# Nanobody substitutions against a DUF4279 domain-containing protein

The target was a DUF4279 domain-containing protein from Pseudomonadota: MTTTGEVYFAMYGDNFEPDEVTAYIGLTATEIFRKGPRSPDAPLRRNSCWSVSNGKIESDLIDVYEMSEALVTRLAPFAAKIVEAKQKFDLRCVFQTVLWIDQDEEAPMPAIGFGLPVIDFIHIVGATIDIDTYRN

The starting nanobody, numbered sequentially along its chain, was: QVQLVESGGGLVQAGGSLRLSCAASGFLSPFAITYWYRQAPGKEREWVAAIENFLGETEYADSVKGRFTISRDNAKNTVYLQMNSLKPEDTAVYYCYVDSSDEYWGQGTQVTVSA

Modelled complex:
């Protein structure tokens, strides 16, 4: 088993269409969730979500500094549009890290942290930070 | 492919407590929402409680507020439903449902509350 990590930037709210966020910002989402049911008799999702990720990385050398910087390098040119979209569509922003950590006692632990460019982006767009860890 | 396994159901006297578990196997989106539903014999399936993965925000049906608590243990990839002050009306099969990149249902666990 190997450690797996993923870093996301997401915007969510309960009264917007994610495709309108894509059009406004000019950046295509990696994953979209829409308010309401996905099938008959399914529960109603209370909010919609627009998210971008560079995907999952499976490695003994997981480094959140590098993963978050790579994502922010992609997102930074859109920061002004993200701030505008947040206000226009009444959204909340989150910068999310998810780690499925190898339980092998000899496996290296991931390096977890954020450099100044990442911190600056998070502050500019008004995002919270959330880090989820799972035993893999 | 994600599989959901419910456990913790059983027979209990009115006023008693049970804790249900919904264990997920596989990767769920951090933006997934886990719901508990229940279905009593001859009735429609009804929503009971929900929890959002990343914020941990919870919501409850009026019929269970103050008696039931939903919670999540990320390390075990498991969602719990603590059911206190149980009533015969809570008798049902309880289902776990996860709205992630796809939707997943568990097979259900029976809860029976005797008078």

All structures and binding outcomes here were predicted, and none was checked by experiment.

## The CDR1 loop

The first candidate introduced p.Pro30Leu and p.Ile33Trp into the starting nanobody. Pro30 had rested on target Tyr8, Gln96 and Val98, and Ile33 on target Arg45. The pair was notable for severely impairing predicted binding relative to the parent, meaning the best design so far. No reliable bound structure emerged. Tryptophan may have been too bulky, but either substitution could have been responsible.

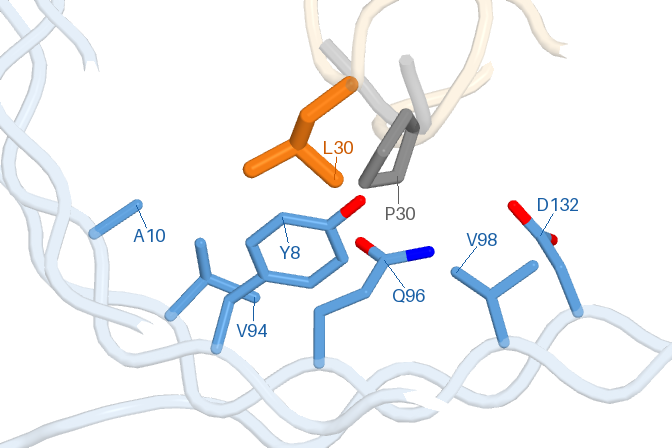
Binder p.Pro30Leu near target Tyr8, Gln96 and Val98, with the old side chain gray, the new one orange and target residues blue. These views use one predicted model apiece and draw its polar contacts as dashes; the description keeps to bonds found in a majority of the models.

The next candidate carried only p.Ile33Tyr, again replacing the side chain against target Arg45. Under this substitution, predicted affinity went down. The complex could not be modelled with confidence, but two setbacks involving aromatic rings suggested limited room at position 33.

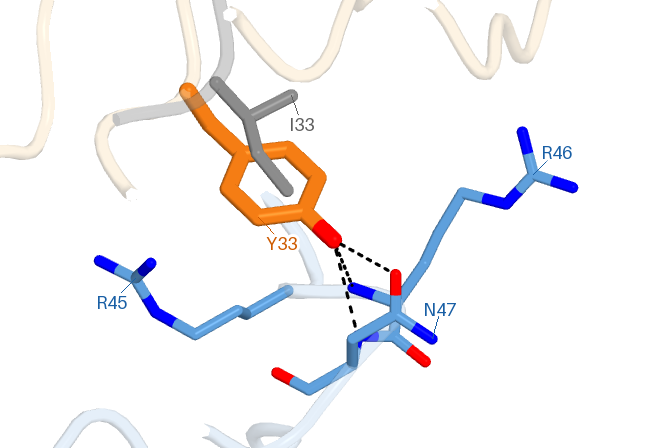
Binder p.Ile33Tyr near target Arg45, Arg46 and Asn47.

Next came p.Pro30Phe with p.Glu57Asp. Pro30 lay on target Tyr8, Gln96 and Val98, while Glu57 in CDR2 only grazed target Arg46. The prediction flagged affinity as up, and this candidate became the parent. Phe30 kept target Tyr8 and Gln96 and traded Val98 for Ala10, while Asp57 brushed target Arg46 and Asn47. Binder Phe31 shifted from target Ala10 to Tyr12, and binder Tyr35 reached target Ala42. A broad ring plausibly covered the target's strands better than proline, although the two substitutions were not separated.

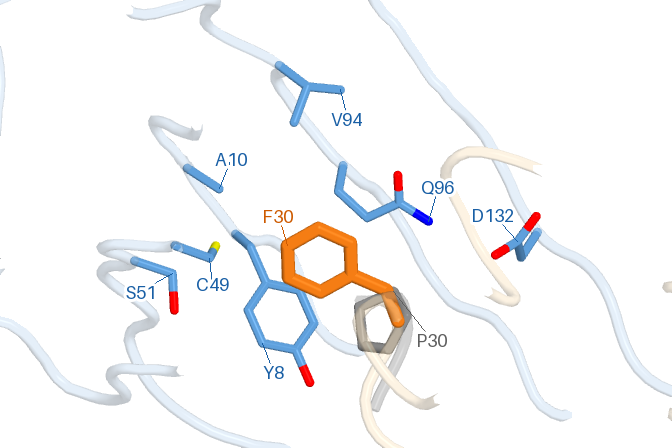
Binder p.Pro30Phe near target Tyr8, Ala10 and Gln96.

The substitution p.Phe31Asp replaced a ring nestled among target Tyr12, Phe33, Arg45, Asn47, Ser48 and Cys49. It deserved a look because it impaired modelled binding. Asp31 formed a salt bridge with target Arg45 but otherwise touched only target Phe33. The charge pair probably could not repay the loss of so much nonpolar packing.

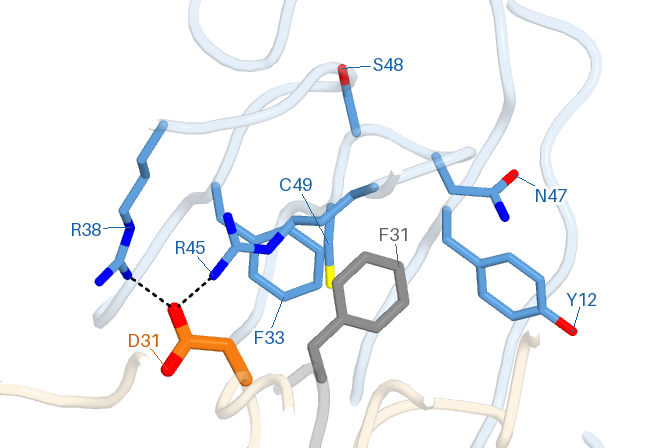
Binder p.Phe31Asp near target Tyr12, Phe33, Arg45 and Cys49.

## Contacts along the target's strands

Another candidate combined p.Tyr35Ile and p.Leu55Phe. Tyr35 had lain against target Ala42 and Pro43, hydrogen bonding to the latter's backbone, and Leu55 had touched target Tyr12 and Asn47. With this pair, expected affinity fell. Ile35, lacking a hydroxyl, kept only its packing on target Pro43, and Phe55 kept only target Tyr12. Either loss could have mattered.

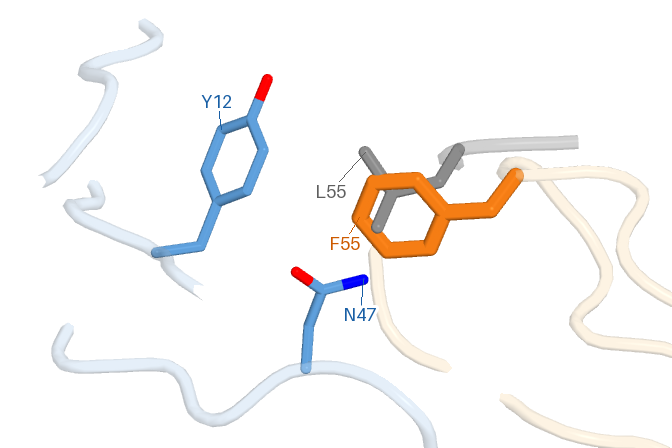
Binder p.Leu55Phe near target Tyr12 and Asn47.

The reversion p.Phe30Pro was then paired with p.Glu103Asp. Phe30 had covered target Tyr8, Ala10 and Gln96, and Glu103 in CDR3 had leaned on target Arg38. Computed affinity was flagged as down. Pro30 resumed its original contacts, binder Phe31 slid from target Tyr12 back to Ala10, and the shorter Asp103 made no lasting contact. This fitted a preference for Phe30, though the reduced reach at position 103 was another possible cause.

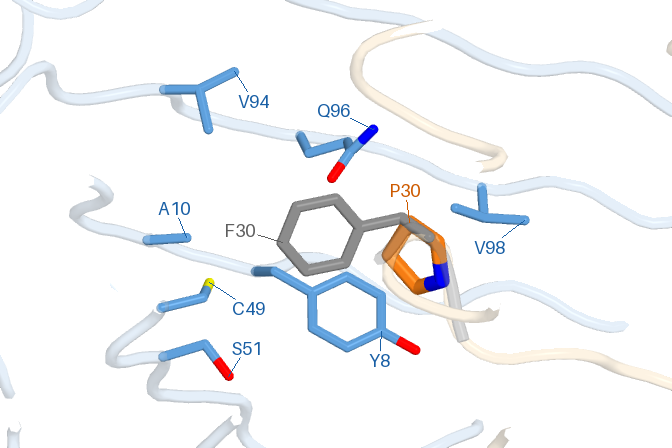
Binder p.Phe30Pro near target Tyr8, Ala10, Gln96 and Val98.

The single substitution p.Phe30Tyr added a hydroxyl to the ring on target Tyr8, Ala10 and Gln96. It was instructive because it weakened predicted binding. Tyr30 touched target Val98 in place of Ala10. Binder Phe31 lost target Tyr12, and binder Phe54 lost target Asp130. The hydroxyl may have been hard to accommodate near the small, nonpolar alanine, shifting the ring and its neighbours.

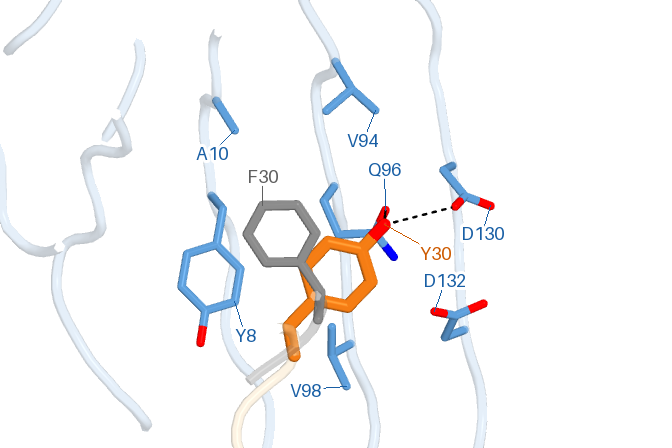
Binder p.Phe30Tyr near target Tyr8, Ala10, Gln96 and Val98.

The following candidate carried p.Phe27Trp and p.Tyr97Asn. Phe27 had sat against target Thr4, Lys56 and Trp100, whereas Tyr97 had only skimmed target Arg38. Under these substitutions, modelled affinity dropped. Trp27 kept target Lys56 but otherwise moved to Gly5, Glu6 and Val98. Asn97 hydrogen bonded to target Arg38, while binder Ser100 lost its backbone bond to that arginine. The larger ring may have fitted less well, and the new hydrogen bond perhaps merely replaced an old one.

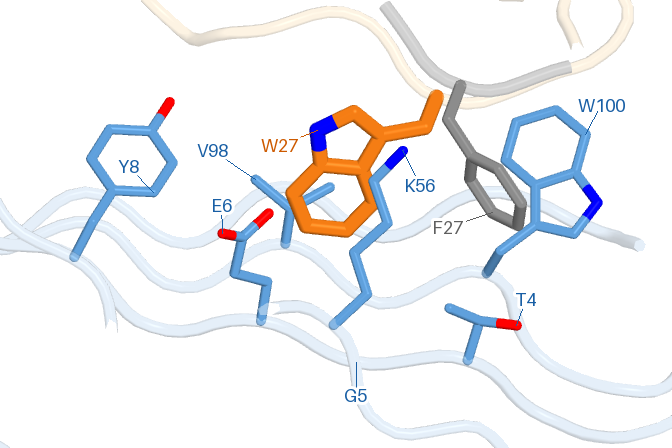
Binder p.Phe27Trp near target Thr4, Glu6, Lys56 and Trp100.

## The target's arginine-rich loop and its surroundings

The substitutions p.Leu55Ala and p.Ser101Tyr came together. Leu55 had contacted target Tyr12 and Asn47, and Ser101 had hydrogen bonded to target Glu31. The prediction marked affinity as sharply down and gave no dependable binding geometry. Trimming a hydrophobic contact and crowding a small polar site were both possible explanations.

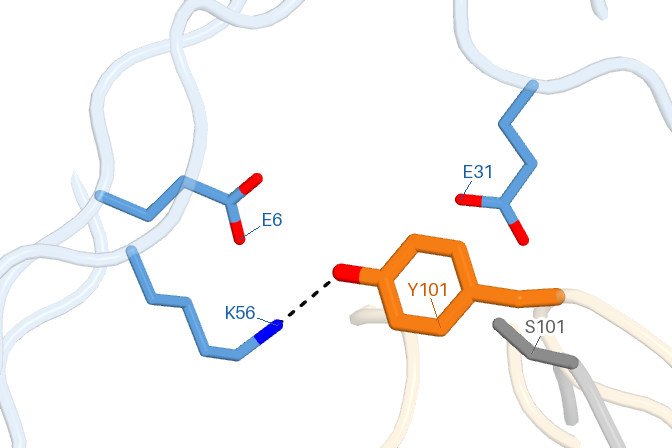
Binder p.Ser101Tyr near target Glu6, Glu31 and Lys56.

Next, p.Tyr35Lys was combined with p.Asp99Leu. Tyr35 had held target Ala42 and Pro43. Asp99 had formed salt bridges with target Arg38 and Arg45, along with a backbone hydrogen bond to Arg45. The combination merited attention because it greatly impaired predicted binding. The pose was too uncertain to read contacts from, but removing an acid and adding a base probably both worked against such a positively charged loop.

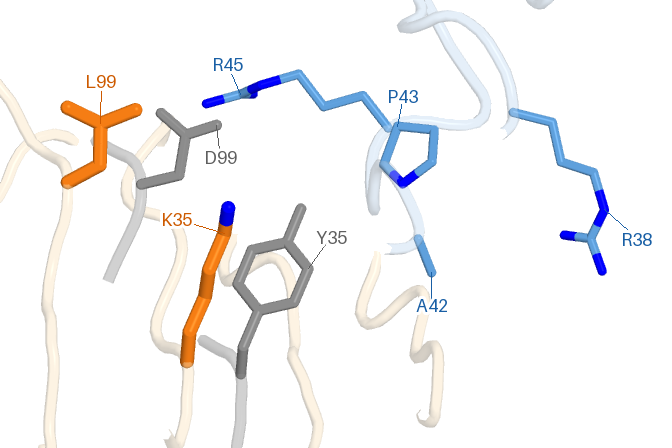
Binder p.Asp99Leu and p.Tyr35Lys near target Arg38, Ala42, Pro43 and Arg45.

The substitution p.Ile33Val shortened the side chain resting on target Arg45 by one carbon. Under it, predicted affinity went up, and the candidate became the parent. Val33 touched target Leu44 as well as Arg45, and binder Tyr35 gained a hydrogen bond to the Leu44 backbone. A smaller branched residue probably let the target's loop settle closer, consistent with the poorer results for tyrosine and tryptophan here.

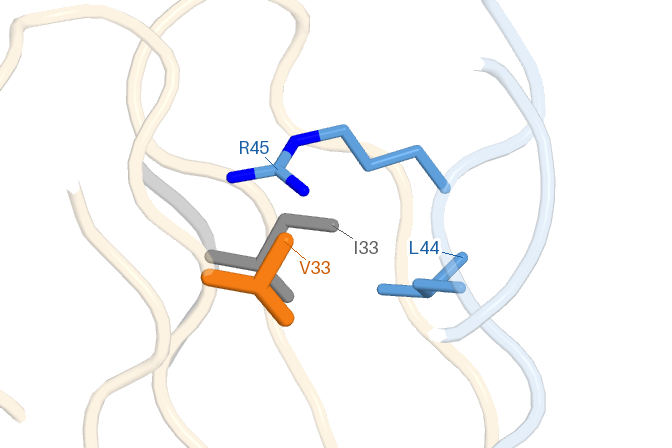
Binder p.Ile33Val near target Leu44 and Arg45.

On this parent, p.Phe30Tyr was tried with p.Leu55Ile. Phe30 had lain on target Tyr8, Ala10 and Gln96, and Leu55 on target Tyr12 and Asn47. Modelled affinity was flagged as far down. Tyr30 again lost target Ala10, although it reached Val94 and Asp130 and made a backbone hydrogen bond with Tyr8. Ile55 kept leucine's partners, but binder Phe31 lost its packing on target Arg45 and Asn47. Tyrosine may again have displaced its neighbour, though isoleucine could have shared the cost.

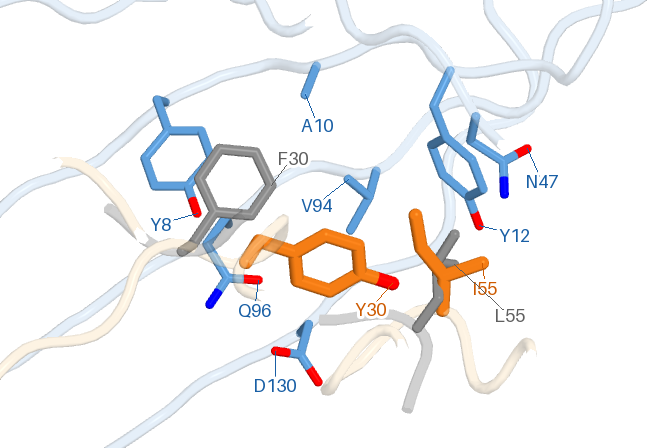
Binder p.Phe30Tyr and p.Leu55Ile near target Tyr8, Ala10, Tyr12, Asn47 and Gln96.

## Polar contacts of CDR2 and CDR3

A further candidate carried p.Thr58Ile and p.Ser101Thr. Thr58 had made a backbone hydrogen bond with target Arg46, and Ser101 a hydrogen bond with target Glu31. The pair was worth examining because it improved predicted binding, and both substitutions passed into the new parent. Ile58 and Thr101 kept those same bonds, so the contacts did not explain the gain.

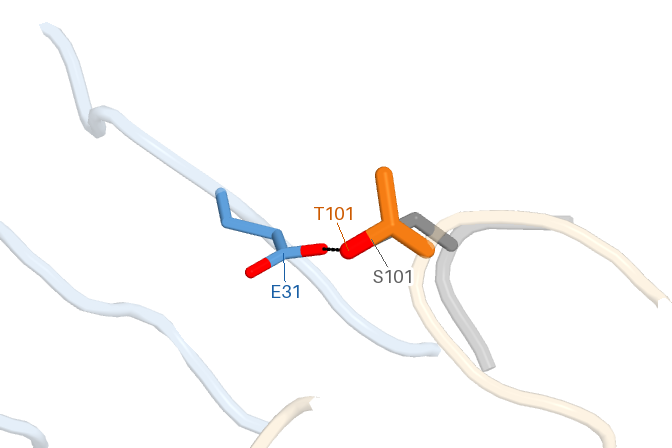
Binder p.Ser101Thr near target Glu31.

Then p.Glu52Val was paired with p.Glu103Asp. Glu52 had only brushed target Leu44, while Glu103 had lain against target Arg38 and formed a salt bridge with it. With these substitutions, expected affinity fell steeply. Val52 had no persistent partner, and Asp103 still touched target Arg38 but lost the salt bridge. Binder Asp57 lost its packing on target Arg46, and binder Ile58 its hydrogen bond to it. Removing one acid and shortening another probably loosened the hold on the arginines, with neither effect isolated.

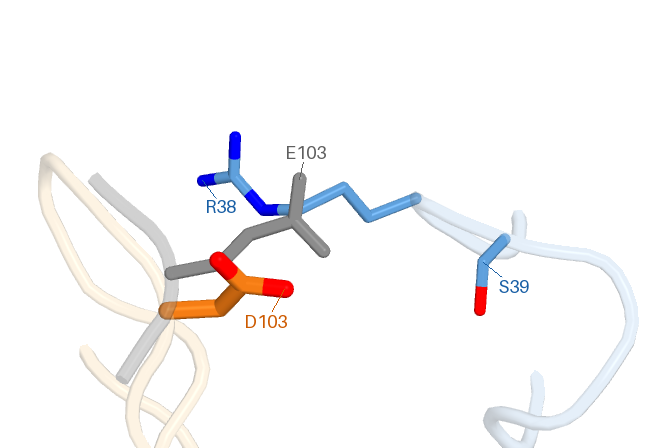
Binder p.Glu103Asp near target Arg38 and Ser39.

The reversion p.Thr101Ser removed a methyl group from the residue bonded to target Glu31. Predicted affinity was flagged as essentially flat, and the parent kept Thr101. Ser101 made the same hydrogen bond, so either small hydroxyl side chain appeared sufficient. This pointed to p.Thr58Ile as the likelier source of the earlier gain.

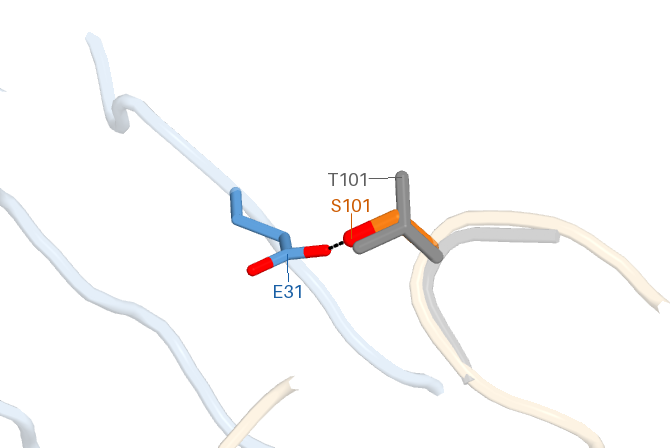
Binder p.Thr101Ser near target Glu31.

## The interface as a whole

The best design carried p.Pro30Phe, p.Ile33Val, p.Glu57Asp, p.Thr58Ile and p.Ser101Thr. Its predicted binding was far better than that of the starting nanobody, although confidence in the modelled interface was only moderate.

Its sequence was: QVQLVESGGGLVQAGGSLRLSCAASGFLSFFAVTYWYRQAPGKEREWVAAIENFLGDIEYADSVKGRFTISRDNAKNTVYLQMNSLKPEDTAVYYCYVDSTDEYWGQGTQVTVSA

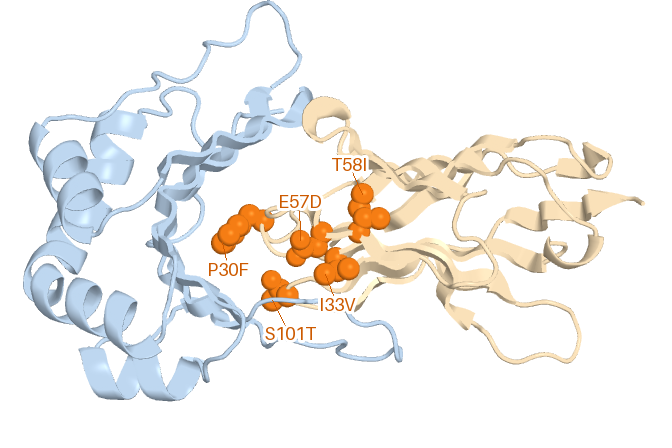
The whole final complex, with the target pale blue, the binder pale orange and side chains that differ from the start as orange spheres.

The predictions favored nonpolar cover over the target's strands. Binder Phe27 lay by target Trp100, binder Phe30 over target Tyr8 and Ala10, and binder Phe31 among target Tyr12, Phe33 and Cys49. Binder Phe54 and Leu55 added packing on target Tyr12. Tyrosine at 30 and aspartate at 31 were each disfavored on their own, while tryptophan at 27 and replacements for Leu55 fared worse in the pairs tested.

Along the target's loop, the predictions favored a close fit and negative charge. Binder Val33 and Tyr35 met target Leu44, binder Asp57 and Glu59 paired with target Arg46, and binder Asp99 bridged target Arg38 and Arg45, with binder Glu103 also reaching Arg38. Isoleucine appeared preferable at binder position 58, and serine or threonine at 101 suited target Glu31. The models argued against a bulky ring at 33 and, from paired substitutions only, against replacing Tyr35 or removing or shortening the binder's acids at 52, 99 and 103.